A nanobody against an HxlR family transcriptional regulator

How do you grip a surface that is both charged and greasy? Our site, on an HxlR family transcriptional regulator from Bacillales, sets a helix bearing lysine and glutamates beside a strand where hydrophobic and charged side chains alternate. A binder must cover the exposed carbon without stranding charges away from water. Every complex here is a computer model, and every binding outcome a prediction rather than a measurement.

Here is the target: MATFLYQDRTFECPVQLSMNVIMGKWKVLVLWHVLRRPRRYGELKRLIQGISHKVLAETLKSLEEDGFLLRIDFHENPPHVEYQLTDQGRELEPVLLALQQWGMRYKTESLT

And here is the starting nanobody: EVQLVESGGGLVQPGGSLRLSCAASDYLSNFYVMGWYRQAPGKGREFVAAIFRRGSTHYADSVKGRFTISRDNSKNTVYLQMNSLRAEDTAVYYCAAREKGSSDDYYWGQGTQVTVSS

Backbone model:
């Protein structure tokens, strides 16, 4: 079993890397909402209940630094900024859908 | 203070090509994203292309397959190769970059005019 490096961290398994990329209380929720359509900052803040401004800003920057989101500045007055998935970020769609589908089954079985 | 200087704009016929350059006053590794926006008269500024520090790229749908963003870290320069130009590509093209760190806005160049007309 060969290890590999990503962002100065060693991983033993591609699944472990995938979890590191999307791991965190808030990253998956941000990706999920932006998957549907581009979002303004204020929309994301309202859609993700309990997230602070600091944490949302940090989460967005992390996802953008990894190349999954792009912050688009329309250079308008008043300011207009949107976040959208990149092509690389869009590749996560099947993964997010699989997680959602499993979660729905798990919820339904646990409630019964 | 980071400065971005665009060059390479001009007048070109439909179907023609241009290559834009954006020279940065700092190392490209200090930016986690650089790219190009454009603005036609009377319209909002729209995204064109981006290149991320680790090399991945992203394009607006309207330019996919025709434009290519690239960079040369040794020259601190980002390029936009524009092929198969159309009249709707006429705009001022702005280089943009975001530094790593706290939530700073984009740095913007002054823009270079691209005009596509016969």
């Amino acid at each position: 079993m060969a290890t590999f490096l990503y962002q100065d961290r060693t991983f033993e398994c591609p699944v472990q890397l995938s979890m590191n990329v999307i791991m965190g209380k808030w990253k998956v929720l941000v990706l999920w909402h932006v998957l549907r359509r581009p979002r303004r900052y204020g929309e994301l803040k309202r859609l993700i209940q309990g997230i602070s401004h600091k944490v949302l800003a940090e989460t967005l920057k992390s996802l953008e630094e990894d190349g999954f989101l792009l912050r688009i500045d329309f250079h308008e007055n008043p300011p207009h900024v949107e976040y959208q998935l990149t092509d690389q970020g869009r590749e996560l769609e099947p993964v997010l859908l699989a997680l959602q589908q499993w979660g729905m089954r798990y919820k339904t079985e646990s409630l019964t | 203070e980071v400065q971005l200087v665009e060059s390479g704009g001009g007048l070109v016929q439909p179907g023609g090509s241009l290559r834009l350059s954006c020279a940065a006053s700092d190392y490209l590794s200090n930016f986690y994203v650089m790219g190009w926006y454009r603005q036609a008269p009377g319209k909002g500024r729209e995204f064109v292309a981006a290149i991320f520090r680790r090399g991945s790229t992203h394009y607006a749908d309207s330019v996919k397959g025709r434009f290519t963003i690239s960079r040369d870290n040794s020259k601190n320069t980002v390029y936009l190769q524009m092929n198969s130009l159309r009249a709707e590509d006429t705009a001022v093209y702005y280089c943009a970059a975001r530094e790593k760190g706290s939530s700073d806005d984009y740095y913007w160049g002054q823009g270079t005019q691209v005009t596509v007309s016969s």

Numbering runs sequentially along each chain, without an antibody scheme. Mutations are always in the binder, and the residues they touch are the target's. Each variant is built on the running best, initially the starting design, and compared with it.

We begin with tyrosine 32 to histidine in CDR1 and arginine 98 to histidine in CDR3. The tyrosine rests against the target's Lys61, Glu64 and Glu65; the arginine forms a salt bridge with Glu64 but also lies against the like-charged Arg71. The variant is predicted to bind more weakly. His32 no longer reaches Lys61, His98 offers Glu64 only a hydrogen bond, and the binder's Arg53 loses its salt bridge with Glu65. Poorer charge pairing may be the cost.

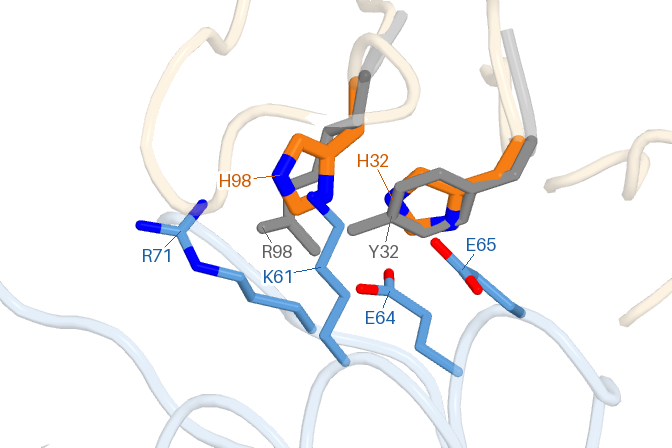
Histidines at binder positions 32 and 98 near target Lys61, Glu64, Glu65 and Arg71, with old side chains gray, new ones orange and target residues blue. Here and below, any dashes link polar atoms that lie close in one sampled model; a bond that most other predictions lack is treated as absent in the text.

Next come alanine 50 to phenylalanine, in CDR2, and arginine 98 to serine. The alanine grazes the target's Leu70, while the arginine pairs with Glu64. The modelled interaction gets much weaker, and no reliable placement emerges. Serine cannot supply that charge, and the ring may crowd Leu70.

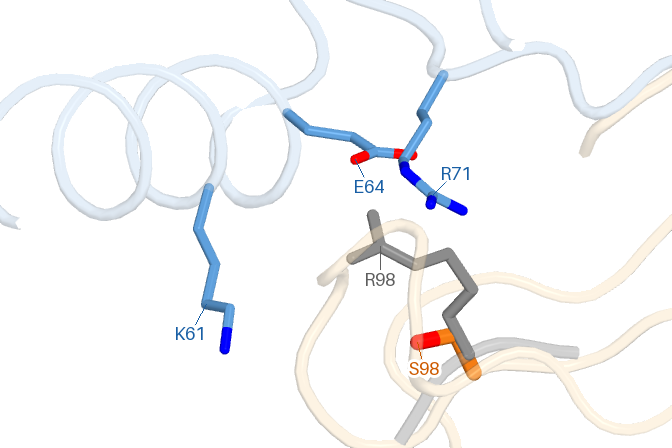
Arginine 98 to serine, laid onto the earlier pose, near target Lys61, Glu64 and Arg71.

Within CDR3, take glycine 101 to glutamate and tyrosine 106 to valine. The glycine's backbone hydrogen-bonds to the target's Lys61; the tyrosine bonds to the Arg71 backbone and leans on Asp73. The predicted effect is strongly negative, with the binding mode unresolved. Valine lacks the hydroxyl, and glutamate may be unwelcome near an acidic helix.

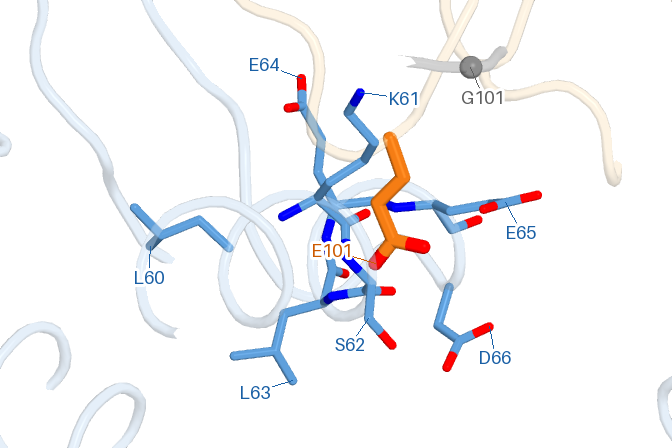
Glycine 101 to glutamate, overlaid on the earlier pose, beside target Lys61, Glu64 and Glu65.

Now we pair lysine 100 to asparagine, a position just brushing the target's Glu65, with tyrosine 106 to tryptophan, at the Arg71 and Asp73 contact. This is expected to reduce affinity. Asn100 remains peripheral, and Trp106 settles on Leu70 instead, while several polar contacts elsewhere rearrange or vanish. The new packing apparently cannot repay the lost backbone hydrogen bond.

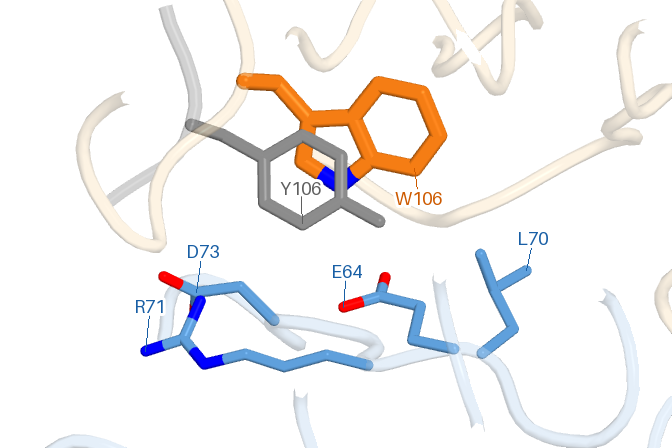
Tyrosine 106 to tryptophan among target Leu70, Arg71 and Asp73.

The next variant combines serine 56 to aspartate, arginine 98 to asparagine, serine 103 to arginine and tyrosine 106 to tryptophan. Ser56 hydrogen-bonds to the target's Gln88, Arg98 pairs with Glu64, Ser103 skims Lys61, and Tyr106 holds the Arg71 backbone. Predicted binding is far weaker, and the model cannot place the binder with confidence. Disturbing several polar contacts together could explain this.

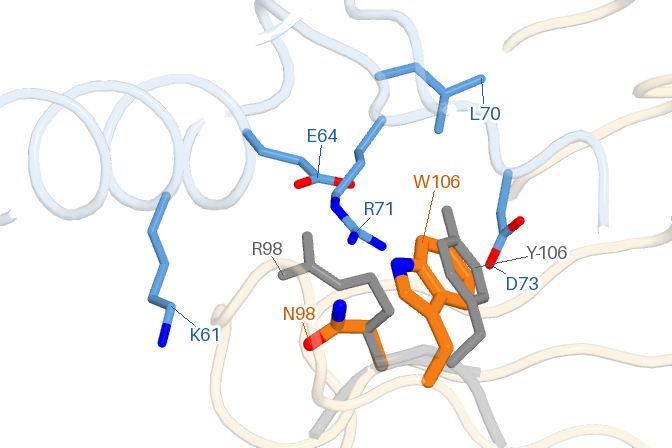
Trp106 and Asn98, laid onto the earlier pose, near target Glu64, Leu70, Arg71 and Asp73.

Consider histidine 58 to tyrosine with glycine 101 to tryptophan. The histidine, in CDR2, lies on the target's Thr86 and hydrogen-bonds to Gln84 and the Asp87 backbone; the glycine meets Lys61. The modelled interaction weakens sharply and has no dependable geometry. Both replacements are larger, so crowding is plausible.

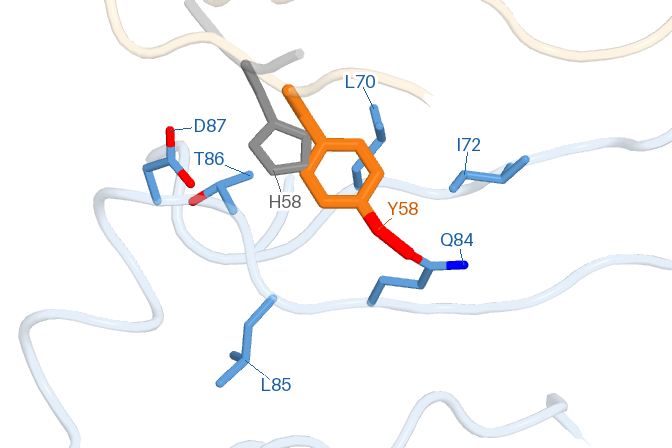
Histidine 58 to tyrosine near target Gln84, Thr86 and Asp87.

We turn to alanine 50 to leucine, phenylalanine 52 to leucine, lysine 100 to histidine and serine 102 to tyrosine. The CDR2 phenylalanine spans the target's Glu64, Gly67, Leu70 and Thr86. Ala50 and Lys100 lightly touch Leu70 and Glu65 respectively, and the Ser102 backbone bonds to Lys61. A large drop in affinity is expected, with no convincing complex. Losing the broad ring is one suspect among several.

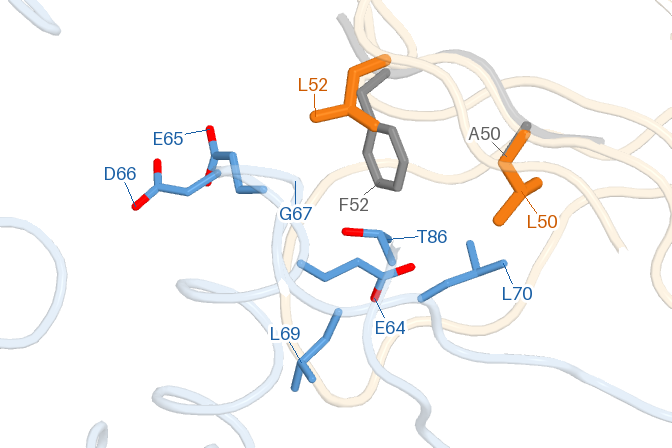
Leucines at binder positions 50 and 52, overlaid on the earlier pose, near target Glu64, Gly67, Leu70 and Thr86.

What about phenylalanine 52 to valine with serine 102 to alanine? These alter the ring over the target's Gly67 and a residue whose backbone meets Lys61. The predicted effect is negative, and the pose is uncertain. Alanine retains the backbone groups, so valine's short reach seems the likelier cause.

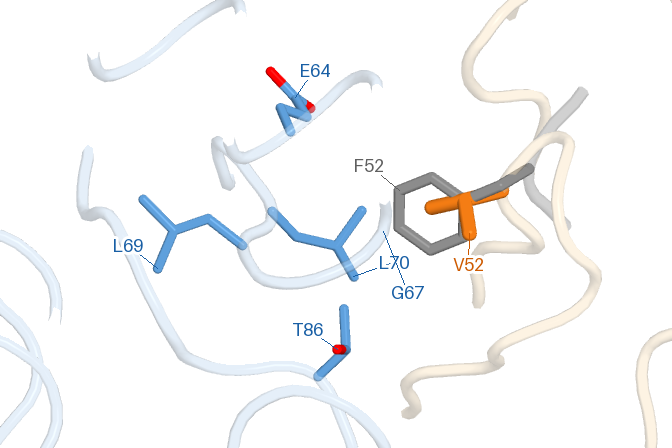
Phenylalanine 52 to valine near target Glu64, Gly67, Leu70 and Thr86.

Now take tyrosine 32 to leucine and serine 102 to glycine, at the contact with the target's Lys61, Glu64 and Glu65 and the backbone bond to Lys61. This variant is predicted to bind more tightly and becomes the running best. Both positions keep their partners. The binder's Arg54 gains a salt bridge with Glu65, although Ser56 and His58 lose their bonds to Gln88 and Gln84. Leucine may fit the carbon stems of those charged side chains well, or glycine may relax the loop.

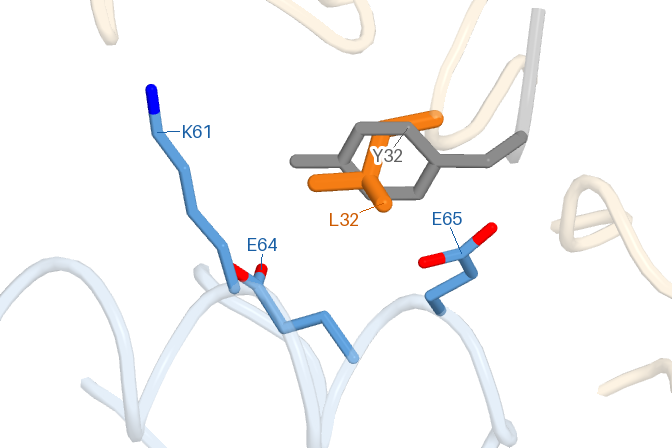
Tyrosine 32 to leucine against target Lys61, Glu64 and Glu65.

On that background come arginine 54 to asparagine, serine 56 to leucine, glycine 101 to serine and aspartate 104 to proline. Arg54 contacts the target's Gln7 and pairs with Glu65 and Asp66, while Asp104 pairs with Lys61. Ser56 only skirts Asp66, Gly67 and Gln88, and Gly101 now has no lasting partner. The modelled interaction gets stronger, and all these mutations are carried forward.

Asn54 hydrogen-bonds to the backbone of Glu65 and Asp66, Leu56 rests on Gln88, and Ser101 grazes Lys61. Pro104 lies against Arg71 and bonds to it through its own backbone. Elsewhere in the binder, Asp105 pairs with Arg71, Ala50 meets Leu70, and Lys100 replaces Gly102 in bonding to Lys61, though Arg53 releases Glu65. Close packing and backbone bonds may be worth more than the surrendered salt bridges, but no single mutation can claim the credit.

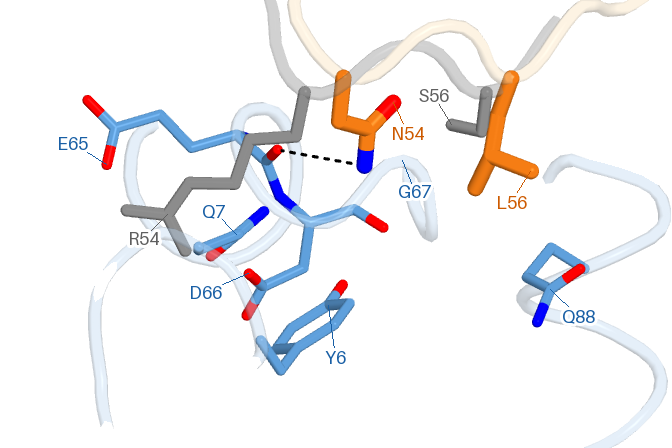
Arginine 54 to asparagine and serine 56 to leucine near target Gln7, Glu65, Asp66 and Gln88.

Next are asparagine 54 to serine and proline 104 to glutamate, changing the partners of the target's Glu65 and Asp66 backbone and of Arg71. The pair is expected to reduce affinity. Ser54, probably too short, scarcely reaches Glu65. Glu104 keeps the backbone bond and gains a salt bridge with Lys61, but the packing on Arg71 goes, as does that residue's pairing with the binder's Asp105. An added salt bridge evidently need not mean a net gain.

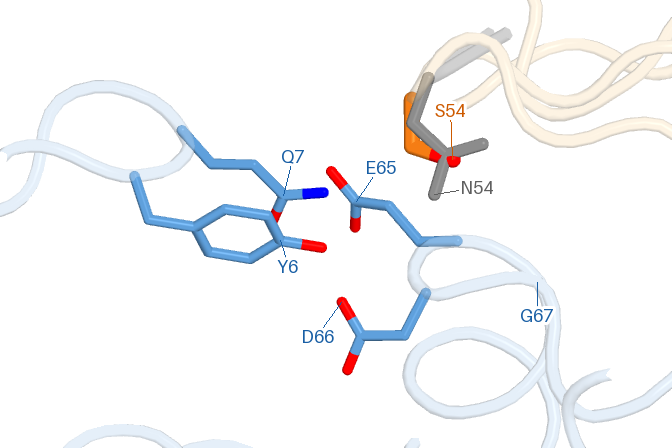
Asparagine 54 to serine near target Glu65 and Asp66.

Another variant brings leucine 32 to valine, alanine 50 to glycine, histidine 58 to lysine and arginine 98 to tyrosine. The old residues contact, respectively, the target's helix around Lys61, then Leu70, Thr86 and Glu64. It is predicted to bind much more weakly, without a trustworthy pose. Trimming hydrophobic contacts while removing a salt bridge probably leaves too little support.

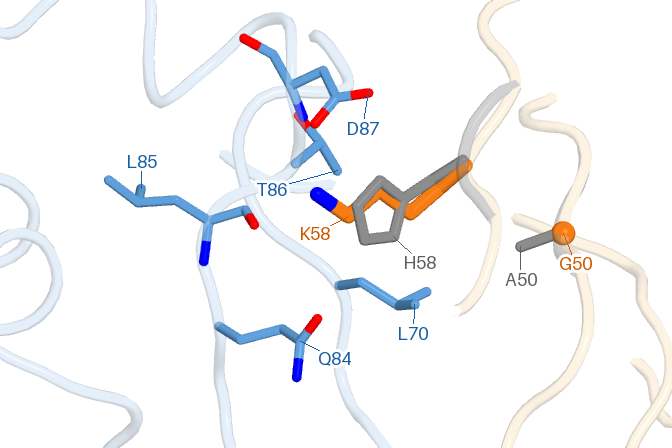
Lys58 and Gly50, laid onto the earlier pose, near target Leu70, Gln84 and Thr86.

We move to phenylalanine 52 to leucine and aspartate 105 to proline, changing the ring over the target's Gly67 and the salt bridge to Arg71. The predicted effect is strongly negative. Leu52 keeps only Gly67, and Pro105 has no consistent partner. The binder's Leu32 also slips from Lys61 and Asn54 loses its backbone bonds, suggesting that the ring helps seat its neighbours.

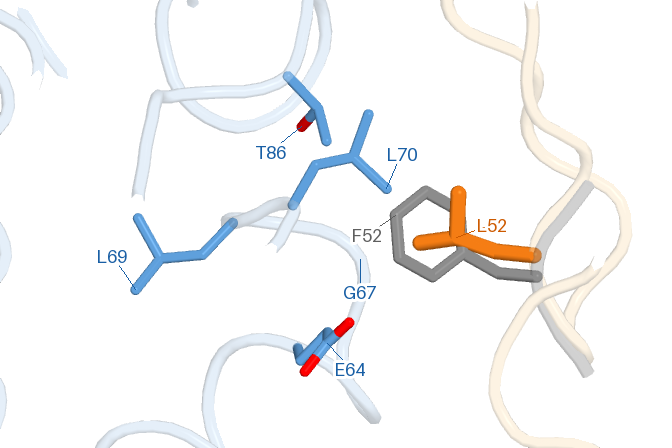
Phenylalanine 52 to leucine near target Glu64, Gly67, Leu70 and Thr86.

Then we have alanine 50 to serine, lysine 100 to histidine, proline 104 to threonine and tyrosine 106 to proline. Ala50 touches the target's Leu70, the Lys100 backbone bonds to Lys61, and the other two hold Arg71. Modelled binding gets far weaker, with no settled arrangement. Moving a proline along CDR3 and removing the tyrosine could well reshape the loop.

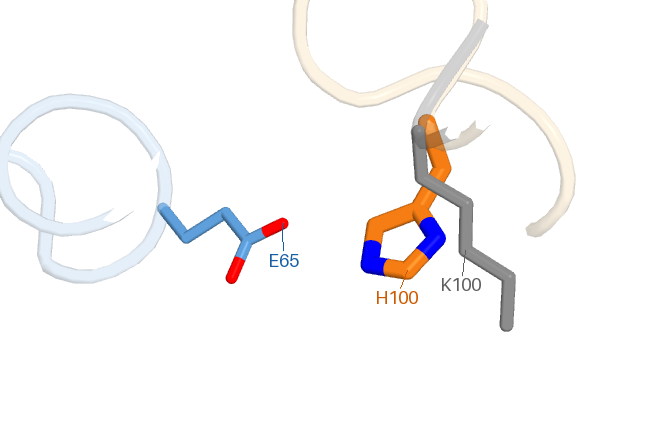
Lysine 100 to histidine near target Glu65.

Consider alanine 50 to proline with phenylalanine 52 to tyrosine, both at positions touching the target's Leu70. This is expected to reduce affinity greatly. Pro50 keeps that contact; Tyr52 loses it but hydrogen-bonds to the Leu69 backbone. The binder's Pro104 and Asp105 both release Arg71, and Leu32 leaves Lys61. The hydroxyl may displace the ring, or proline may distort its strand.

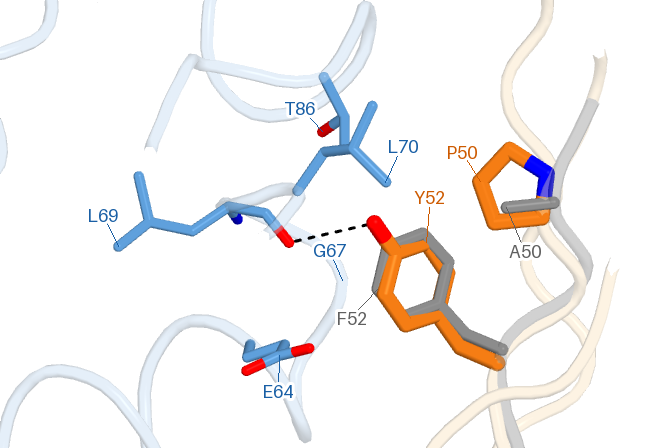
Tyr52 and Pro50 near target Gly67, Leu69 and Leu70.

In CDR1, take leucine 32 to lysine and valine 33 to glutamate. The leucine covers the target's Lys61, Glu64 and Glu65, and the valine just reaches Leu70. The modelled interaction gets much weaker, and the binder's position is unclear. Lysine might seem suited to the glutamates, but it also faces Lys61, while Glu33 would bring charge beside a hydrophobic residue.

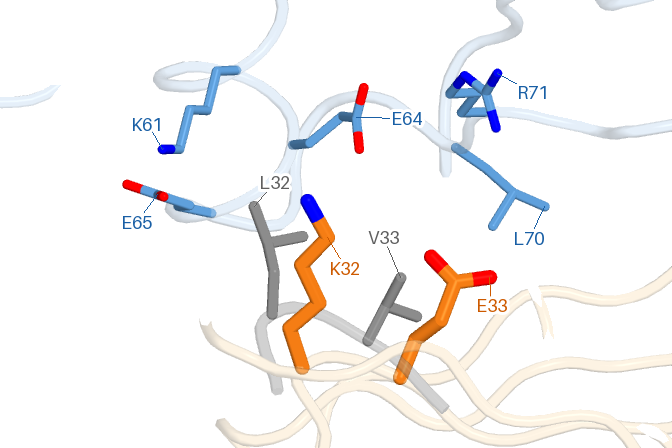
Lys32 and Glu33 near target Lys61, Glu64, Glu65 and Leu70.

Phenylalanine 52 to leucine returns, now with proline 104 to isoleucine, at the contacts around the target's Gly67 and Arg71. The variant is predicted to bind more weakly. Ile104 preserves the proline's contacts, and the binder's His58 picks up Leu70. Yet Leu52 again keeps only Gly67, with the same losses at Leu32 and Asn54. That repetition points toward the missing ring.

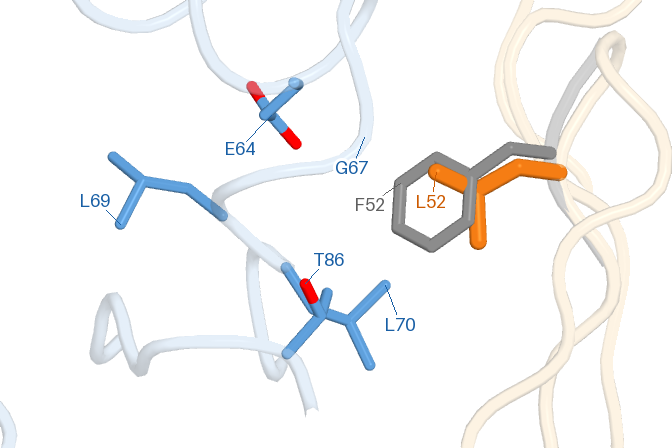
Phenylalanine 52 to leucine beside target Gly67, Leu70 and Thr86.

Now come leucine 32 to asparagine and arginine 98 to tryptophan, both contacting the target's Glu64, one by packing and one by charge. Predicted affinity falls steeply, and no credible pose is found. Asparagine offers less hydrophobic surface and tryptophan no charge, so either could be responsible.

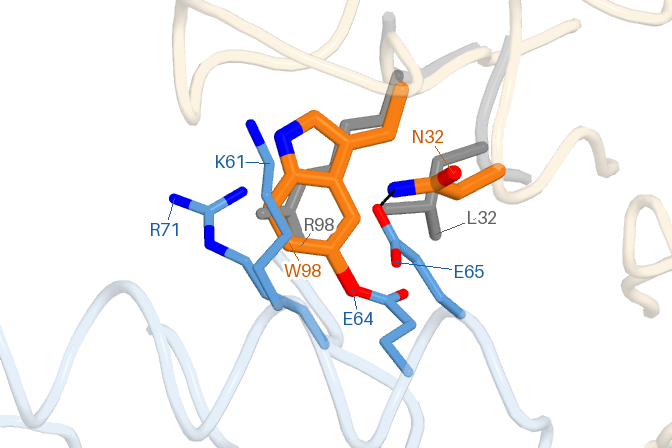
Asn32 and Trp98 near target Lys61, Glu64, Glu65 and Arg71.

Take phenylalanine 52 to alanine and leucine 56 to asparagine, which alter the packing around the target's Gly67 and on Gln88. The predicted effect is strongly negative. Ala52 makes no sustained contact, while Asn56 hydrogen-bonds to Gln88. The binder's His58 reaches Leu70, but Leu32 loses Lys61 and Asp105 loses Arg71. A new hydrogen bond seems poor compensation for the uncovered patch.

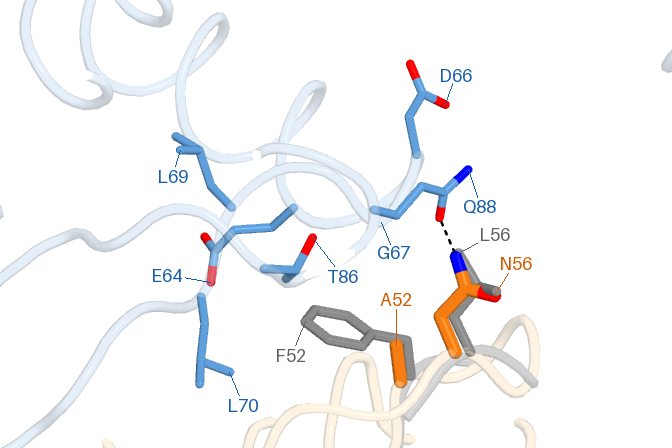
Ala52 and Asn56 near target Gly67, Leu70, Thr86 and Gln88.

The overall best, then, carries Leu32, Asn54, Leu56, Ser101, Gly102 and Pro104. It is predicted to bind far more tightly than the start, with moderate confidence in its modelled interface.

Its sequence is: EVQLVESGGGLVQPGGSLRLSCAASDYLSNFLVMGWYRQAPGKGREFVAAIFRNGLTHYADSVKGRFTISRDNSKNTVYLQMNSLRAEDTAVYYCAAREKSGSPDYYWGQGTQVTVSS

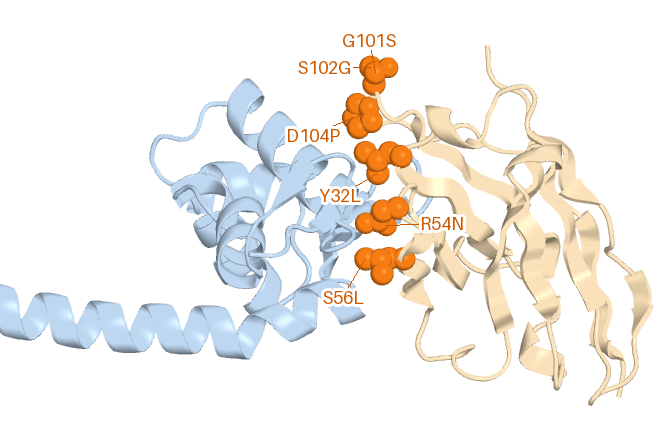
The final complex, with the target pale blue, the binder pale orange and side chains that differ from the start as orange spheres.

So what does this target want? Since mutations always came in groups, we are reading patterns. The predictions favor phenylalanine at binder position 52, plausibly because a flat ring can lie over the target's Gly67 and still reach Leu70 and Thr86. They favor a small alanine at 50, leucine at 32 against the helix, and leucine at 56 against Gln88. The binder's untested framework residues Tyr37, Arg45, Phe47 and Trp108 cover the target from Leu70 to His75, while its His58 rests on Thr86 and its Lys64 pairs with Asp87.

For polar contacts, the predictions favor binder Asn54 bonding to the target backbone, Arg98 paired with the target's Glu64, and Pro104, Asp105 and Tyr106 gathered around the target's Arg71. They argue against shrinking the ring at 52, enlarging 50, putting polar side chains at 32, removing the charge at 98, or giving up close packing merely to add a salt bridge or hydrogen bond.